Mutating a minibinder against ferrous iron transport protein A

An arginine on a loop, just past the end of an exposed strand, is the landmark of this site on bacterial ferrous iron transport protein A. The structures and outcomes described here are all computed predictions, and none comes from an assay.

Target sequence: MLTSCLIKIRARSVISGPQKTLADLSEIVVAKVLTVLGDDPVSERLREMGFTPNTTVYFERQAPFGGPIIVSLRNYQLSLRPPEARRIIIEGLSGA

Starting minibinder, 64 residues: GKKKEKTIQIGDDKYIVYEFDDDDDDGASIYRFIIYTKNNPRIIYVLAESEEDALEMILEIILA

Structure prediction before any mutation:
């Protein structure tokens, strides 16, 4: 499992493009958090849950039809809906 | 707020136990779900505006 994840991570990190959010994580698989947008209670809660700069996030799955996204970070799994995920700016990991 | 725990039966051998605070946090709350399928529980946290929304989210995930 780990070896397969590492291979996927390396391949995906070669692709660079426009700014992405956590809602795009299914296309990227593994990413690093750049920042969380906004100053309201939702954004503060996201930072408390561990969406801080340089935190690595992993795609687990997404329910169909634009449903909730499950991500892994900091040794736990969190589900959130796409509008909240769009607050989280990410960068795909590169294989430099 | 108070922590509460509820159990919901989904199928013959599948049920959810979840915890939440019963205080009214504006915006979003975190719900901790333990999903029991036989002997391997899976823990998922959910960010949602209400208990009802959190249950809907977890069911969309489990039934998909």
């Amino acid at each position: 499992m780990l070896t397969s994840c590492l291979i996927k991570i390396r391949a995906r990190s070669v692709i660079s493009g426009p700014q992405k959010t956590l809602a795009d994580l299914s296309e990227i698989v593994v990413a690093k958090v750049l920042t969380v947008l906004g100053d309201d209670p939702v954004s503060e809660r996201l930072r408390e849950m561990g969406f801080t700069p340089n935190t690595t996030v992993y795609f687990e799955r997404q329910a169909p039809f634009g449903g909730p996204i499950i991500v892994s970070l900091r040794n736990y799994q969190l589900s959130l809906r796409p509008p909240e995920a769009r607050r989280i700016i990410i960068e795909g990991l590169s294989g430099a | 707020g108070k922590k509460k725990e509820k159990t919901i039966q989904i199928g013959d051998d599948k049920y959810i136990v979840y915890e939440f605070d019963d205080d009214d946090d504006d915006g979003a709350s975190i719900y901790r779900f333990i999903i029991y399928t036989k002997n391997n529980p899976r823990i998922i946290y959910v960010l949602a505006e209400s208990e009802e929304d959190a249950l809907e989210m977890i069911l969309e995930i489990i039934l998909a």

That arginine, target R81, initially forms salt bridges with D53, E56 and E60 on the binder's helix. Beside it, Y45 and L47 on the binder's fourth strand pair with the target backbone along Q77 to S79. Each variant mutates the incumbent, the best binder so far, and its mutations carry forward only if it takes the incumbent's place.

1. A28P with E49Y is predicted to be advantageous, and this variant becomes the incumbent. In a binder loop, E49 sits near the equally negative target E84, whereas tyrosine hydrogen bonds to E84 and rests against it and target V42. Proline keeps alanine's contacts with target V42 and R45. Exchanging repulsion for a hydrogen bond is the likelier cause, though the mutations are not separated.

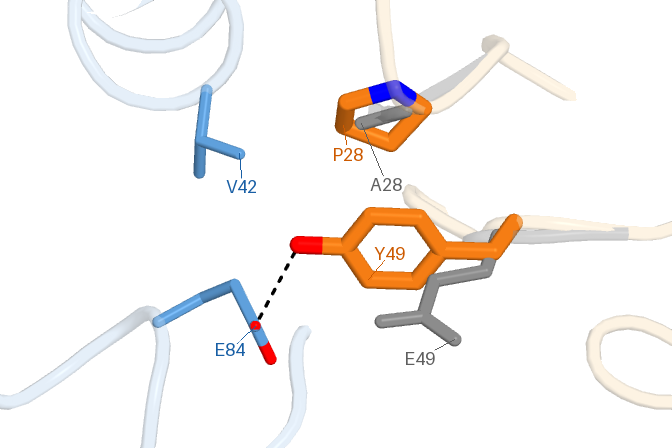
A28P and E49Y beside target V42 and E84, with old side chains gray, new ones orange and target residues blue. Throughout, dashed lines are the polar contacts of just the one model drawn; the discussion ignores those that don't recur across predictions.

2. Y45I with Y49F gives a predicted loss. Isoleucine preserves the strand pairing and still meets target Y76 and L78, but with a smaller side chain. Phenylalanine lacks the hydroxyl that bonds to target E84. Either difference could matter.

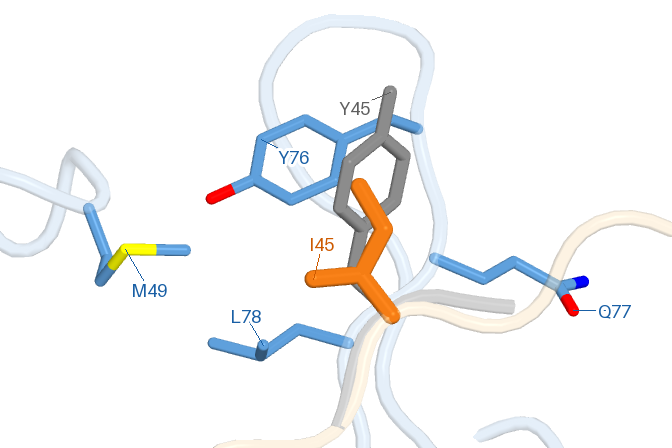
Y45I with target M49, Y76, Q77 and L78.

3. D26N with E56N is predicted to be tolerated, leaving the incumbent in place. Binder loop position 26 loses a faint contact with target P41. Binder E56 by now only grazes target R81, as does asparagine, so neither acid appears to contribute much.

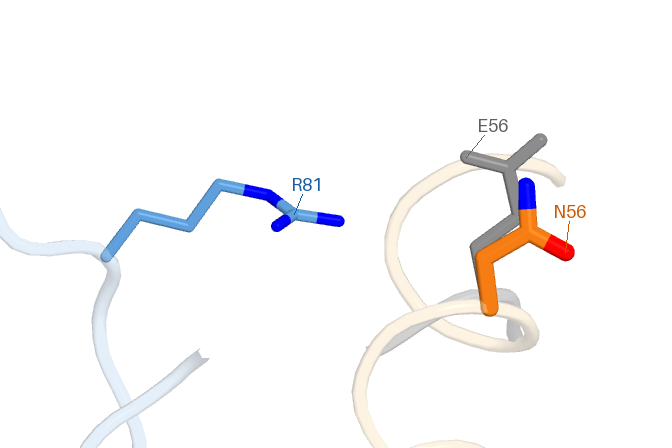
E56N near target R81.

4. Y45T with A64T is expected to reduce affinity. Threonine at binder position 45 loses the contact with target Y76 and the backbone bond to Q77, perhaps because it is too short to hold that end of the pairing. A new backbone bond from the binder's terminal T64 to target R61 evidently does not compensate.

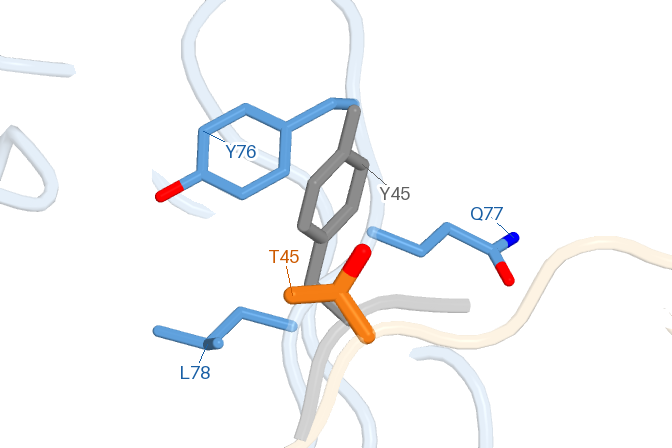
Y45T opposite target Y76, Q77 and L78.

5. I44V with E56N leaves predicted binding about level. On the binder's fourth strand, isoleucine skims target I70, Q77 and S79, while valine settles against I70 alone. Binder position 56 stays at the fringe of target R81. Neither mutation is kept.

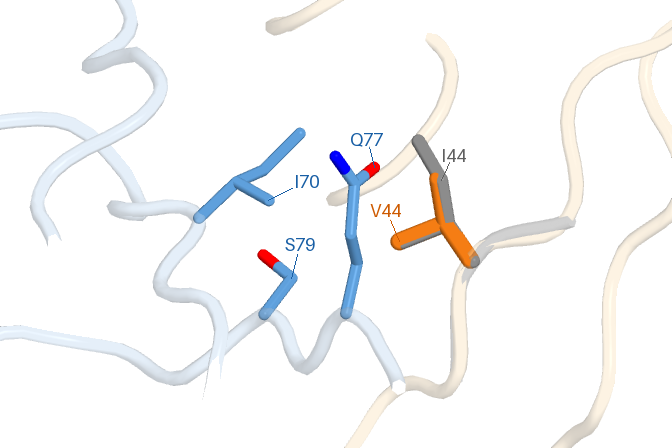
I44V with target I70, Q77 and S79.

6. G27D with V46I makes the design less likely to bind, by the model. Aspartate presses closer to target P41, and binder position 46 remains in only light contact with target L78 and S79. These contacts do not explain the loss, although the loop may need glycine's flexibility.

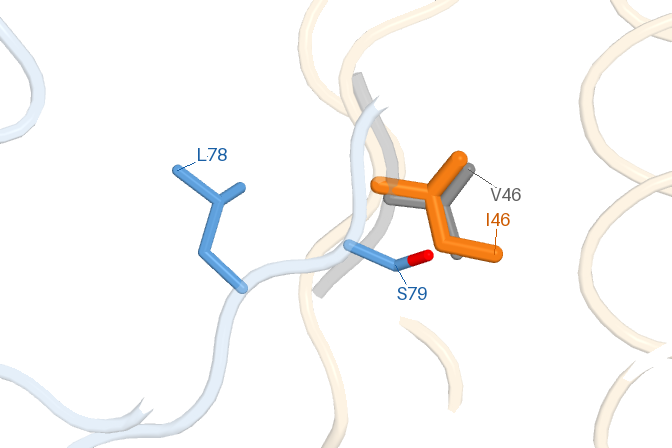
V46I near target L78 and S79.

7. D26F, I61G and A64V together are predicted to be neutral and are not retained. Glycine removes the binder helix's contacts from position 61 to target P68 and I70 but keeps the backbone bond to R61. Phenylalanine still only brushes target P41, and valine still meets target P64. The lost packing may be dispensable, or offset by the other mutations.

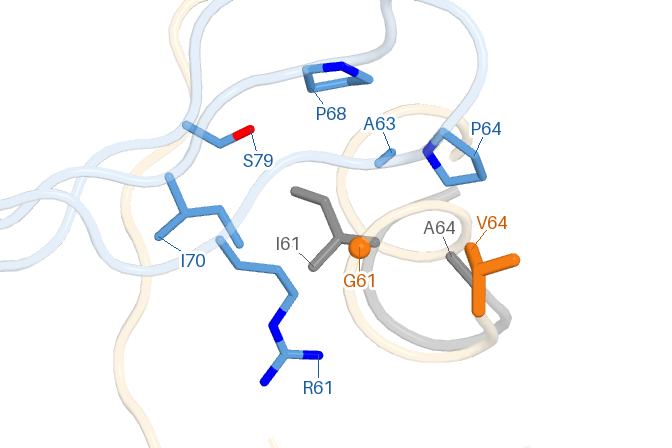
I61G and A64V with target R61, P64, P68 and I70.

8. S29D, I44Y and D53Y bring a large predicted loss. Binder D29 gains a salt bridge to target R45, but Y53 trades the one to target R81 for a hydrogen bond and packing. Bulky Y44 finds little to touch, and binder Y49 loses its bond to target E84. A salt bridge in one place may not replace one in another.

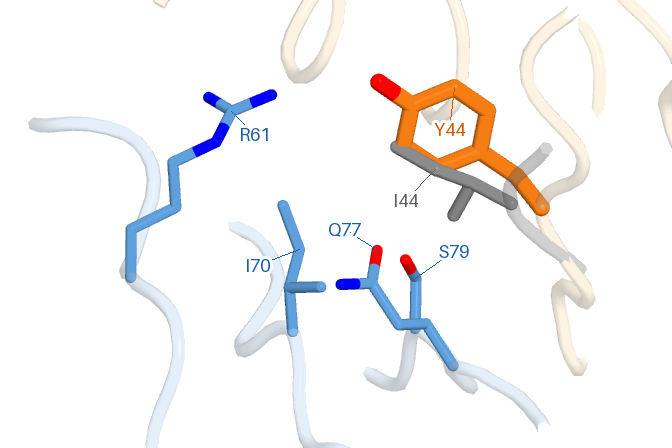
I44Y among target R61, I70, Q77 and S79.

9. I44L with A64S is tolerated in the model, without displacing the incumbent. Leucine lies more fully against target I70 and Q77 to S79, and serine adds a hydrogen bond to target R61. Extra contacts do not automatically raise predicted affinity.

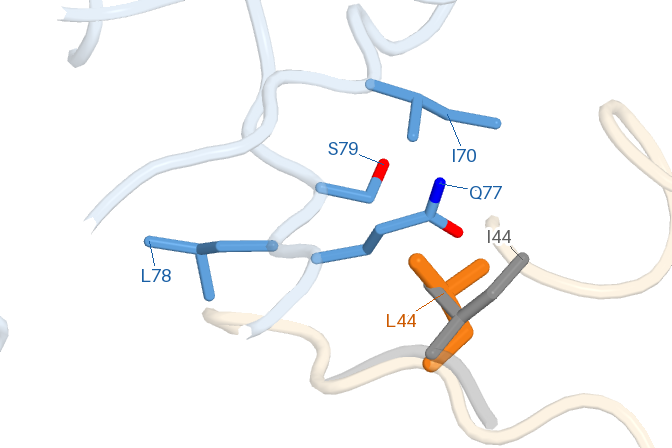
I44L with target I70, Q77, L78 and S79.

10. Y31F with D53E is expected to enhance affinity, and both carry forward. Binder position 31 has no stable target contact before or after. Glutamate keeps the salt bridge to target R81, while binder L47 gains contacts with target L80 and E84. The longer acid may let the binder seat better, though an internal effect of F31 is also possible.

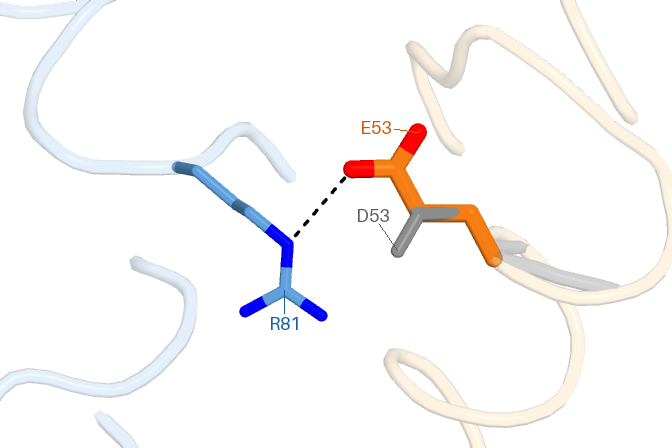
D53E beside target R81.

11. Y45I, V46M and E60W are predicted to be damaging. Tryptophan meets target A63 but gives up glutamate's salt bridge to target R81 and its contact with P68. Isoleucine adds target M49 and methionine leans on target S79, yet the pairing shifts: binder I43 bonds to target Q77 as binder L47 lets go of S79. Binder Y49 also loses its hydrogen bond. These polar losses plausibly outweigh the new packing.

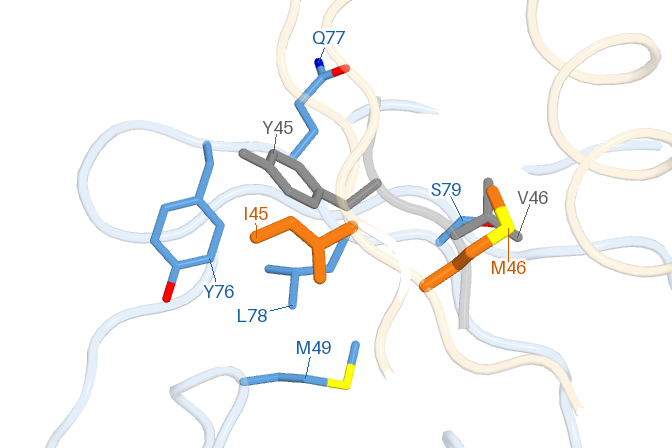
Y45I and V46M with target M49 and Y76 to S79.

12. With R32L and A64N, the model finds binding far less likely. Asparagine adds a backbone bond to target R61, position 32 on the binder's third strand stays off the interface, and binder Y49 loses its bond to target E84. The contacts hardly account for so large a drop, and R32 may support the binder's own fold.

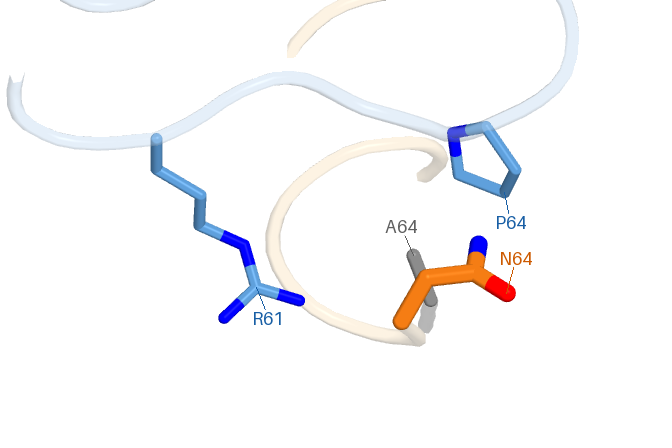
A64N near target R61 and P64.

13. V46S with M57I is expected to reduce affinity sharply. Serine hydrogen bonds to target S79, but binder L47 loses its backbone bond there, and binder Y49 its bond to target E84. On the helix, isoleucine no longer reaches target L80 as methionine does. A shorter side chain and a competing hydroxyl could each unsettle the pairing.

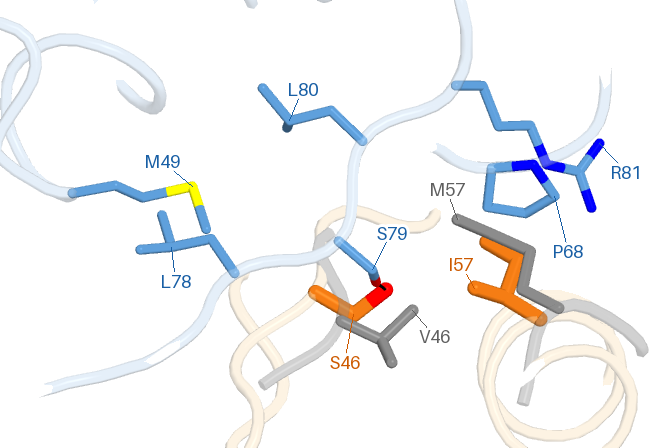
M57I and V46S with target P68 and L78 to R81.

14. I44F with L47T is predicted to be severely damaging. The complex cannot be modelled reliably, so the new contacts are unknown. In the incumbent, L47 nestles against target L46, L80 and E84, a largely nonpolar patch that small, polar threonine may fill poorly. Phenylalanine could also crowd the strand.

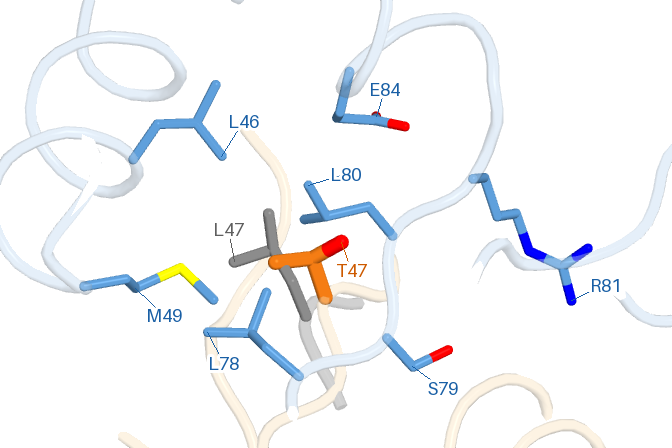
L47T with target L46, S79, L80 and E84.

15. E53L with M57W produces a steep predicted loss. Again, no trustworthy binding arrangement emerges. Leucine cannot replace glutamate's salt bridge to target R81, and rigid tryptophan may be too large for methionine's place among target P68, L80 and R81.

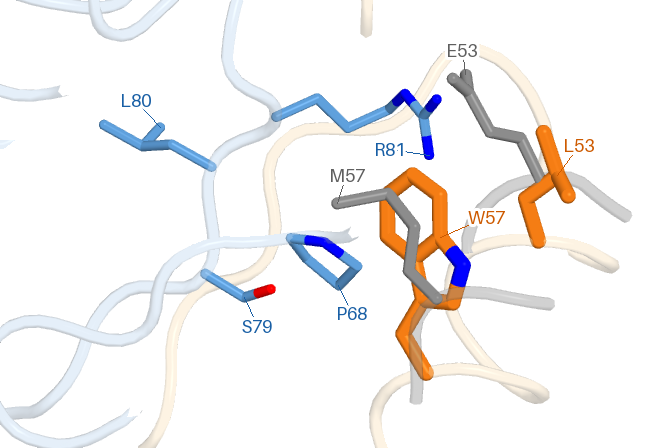
M57W and E53L with target P68, S79, L80 and R81.

16. K14M, I44L and A64N yield a predicted gain and a new incumbent. Leucine turns glancing contacts into packing along target Q77 to S79, and asparagine adds a backbone bond to target R61. Binder position 14 stays clear of the target. I44L also appears in a neutral variant and A64N in a strongly unfavorable one, so the credit belongs to the combination.

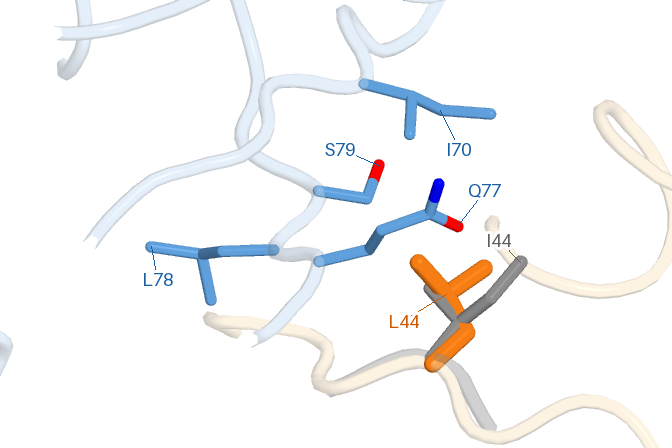
I44L alongside target I70 and Q77 to S79.

17. M57R with E60Q leaves the design much less likely to bind, by the model. Arginine hydrogen bonds to target S79 but abandons P68 and L80 and puts a positive charge beside target R81. Glutamine loses the salt bridge to R81, and binder L47 loses its backbone bond to target S79. Repulsion probably replaces attraction around the target arginine.

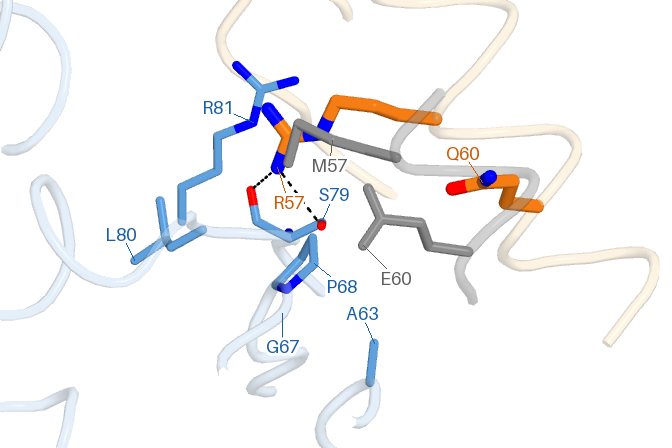
M57R and E60Q with target P68, S79, L80 and R81.

18. G27D, R32L and V46I are expected to reduce affinity. Aspartate again meets target P41, leucine stays off the interface, and isoleucine only grazes target L78 and S79. The result echoes variant 6, and the contacts again offer no clear reason.

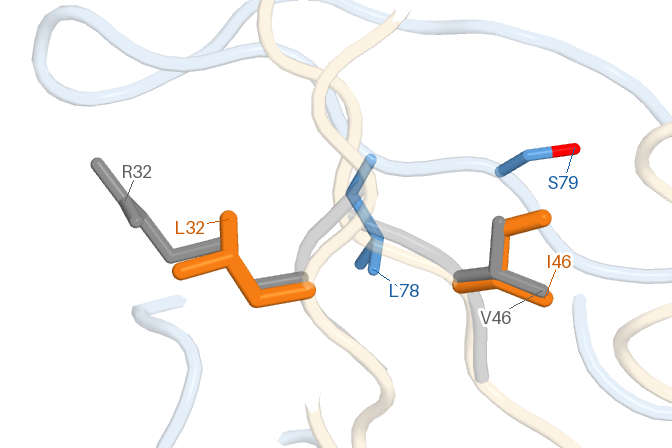
V46I and R32L with target L78 and S79.

The best design overall is variant 16, which carries K14M, A28P, Y31F, I44L, E49Y, D53E and A64N. By the model, it is far more likely to bind than the starting design.

Final sequence: GKKKEKTIQIGDDMYIVYEFDDDDDDGPSIFRFIIYTKNNPRILYVLAYSEEEALEMILEIILN

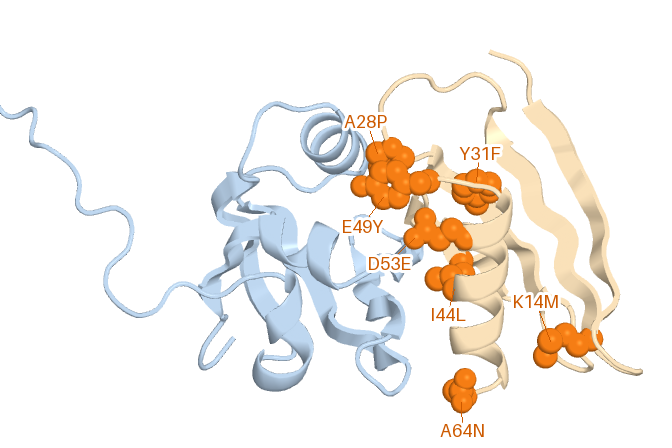
The final complex, with the target pale blue, the binder pale orange and side chains that differ from the start as orange spheres.

The predictions favor a binder strand paired with target Q77 to S79, bearing tyrosine at position 45 and leucine at 47, with a medium aliphatic side chain such as leucine at 44. Facing target E84, they favor tyrosine at binder position 49, whose hydrogen bond disappears in several predicted losses. Around target R81, they favor acids at binder positions 53 and 60, with a flexible, nonpolar methionine at 57 between them. Binder positions 26, 56 and 61 appear more forgiving.

Because every variant combines mutations, these preferences are inferences. They argue against placing like charges beside target R81 or E84, removing the salt bridges from binder positions 53 and 60, shrinking binder Y45 or L47, and replacing binder M57. They also suggest leaving binder G27, R32 and V46 alone, even though these make little or no contact with the target.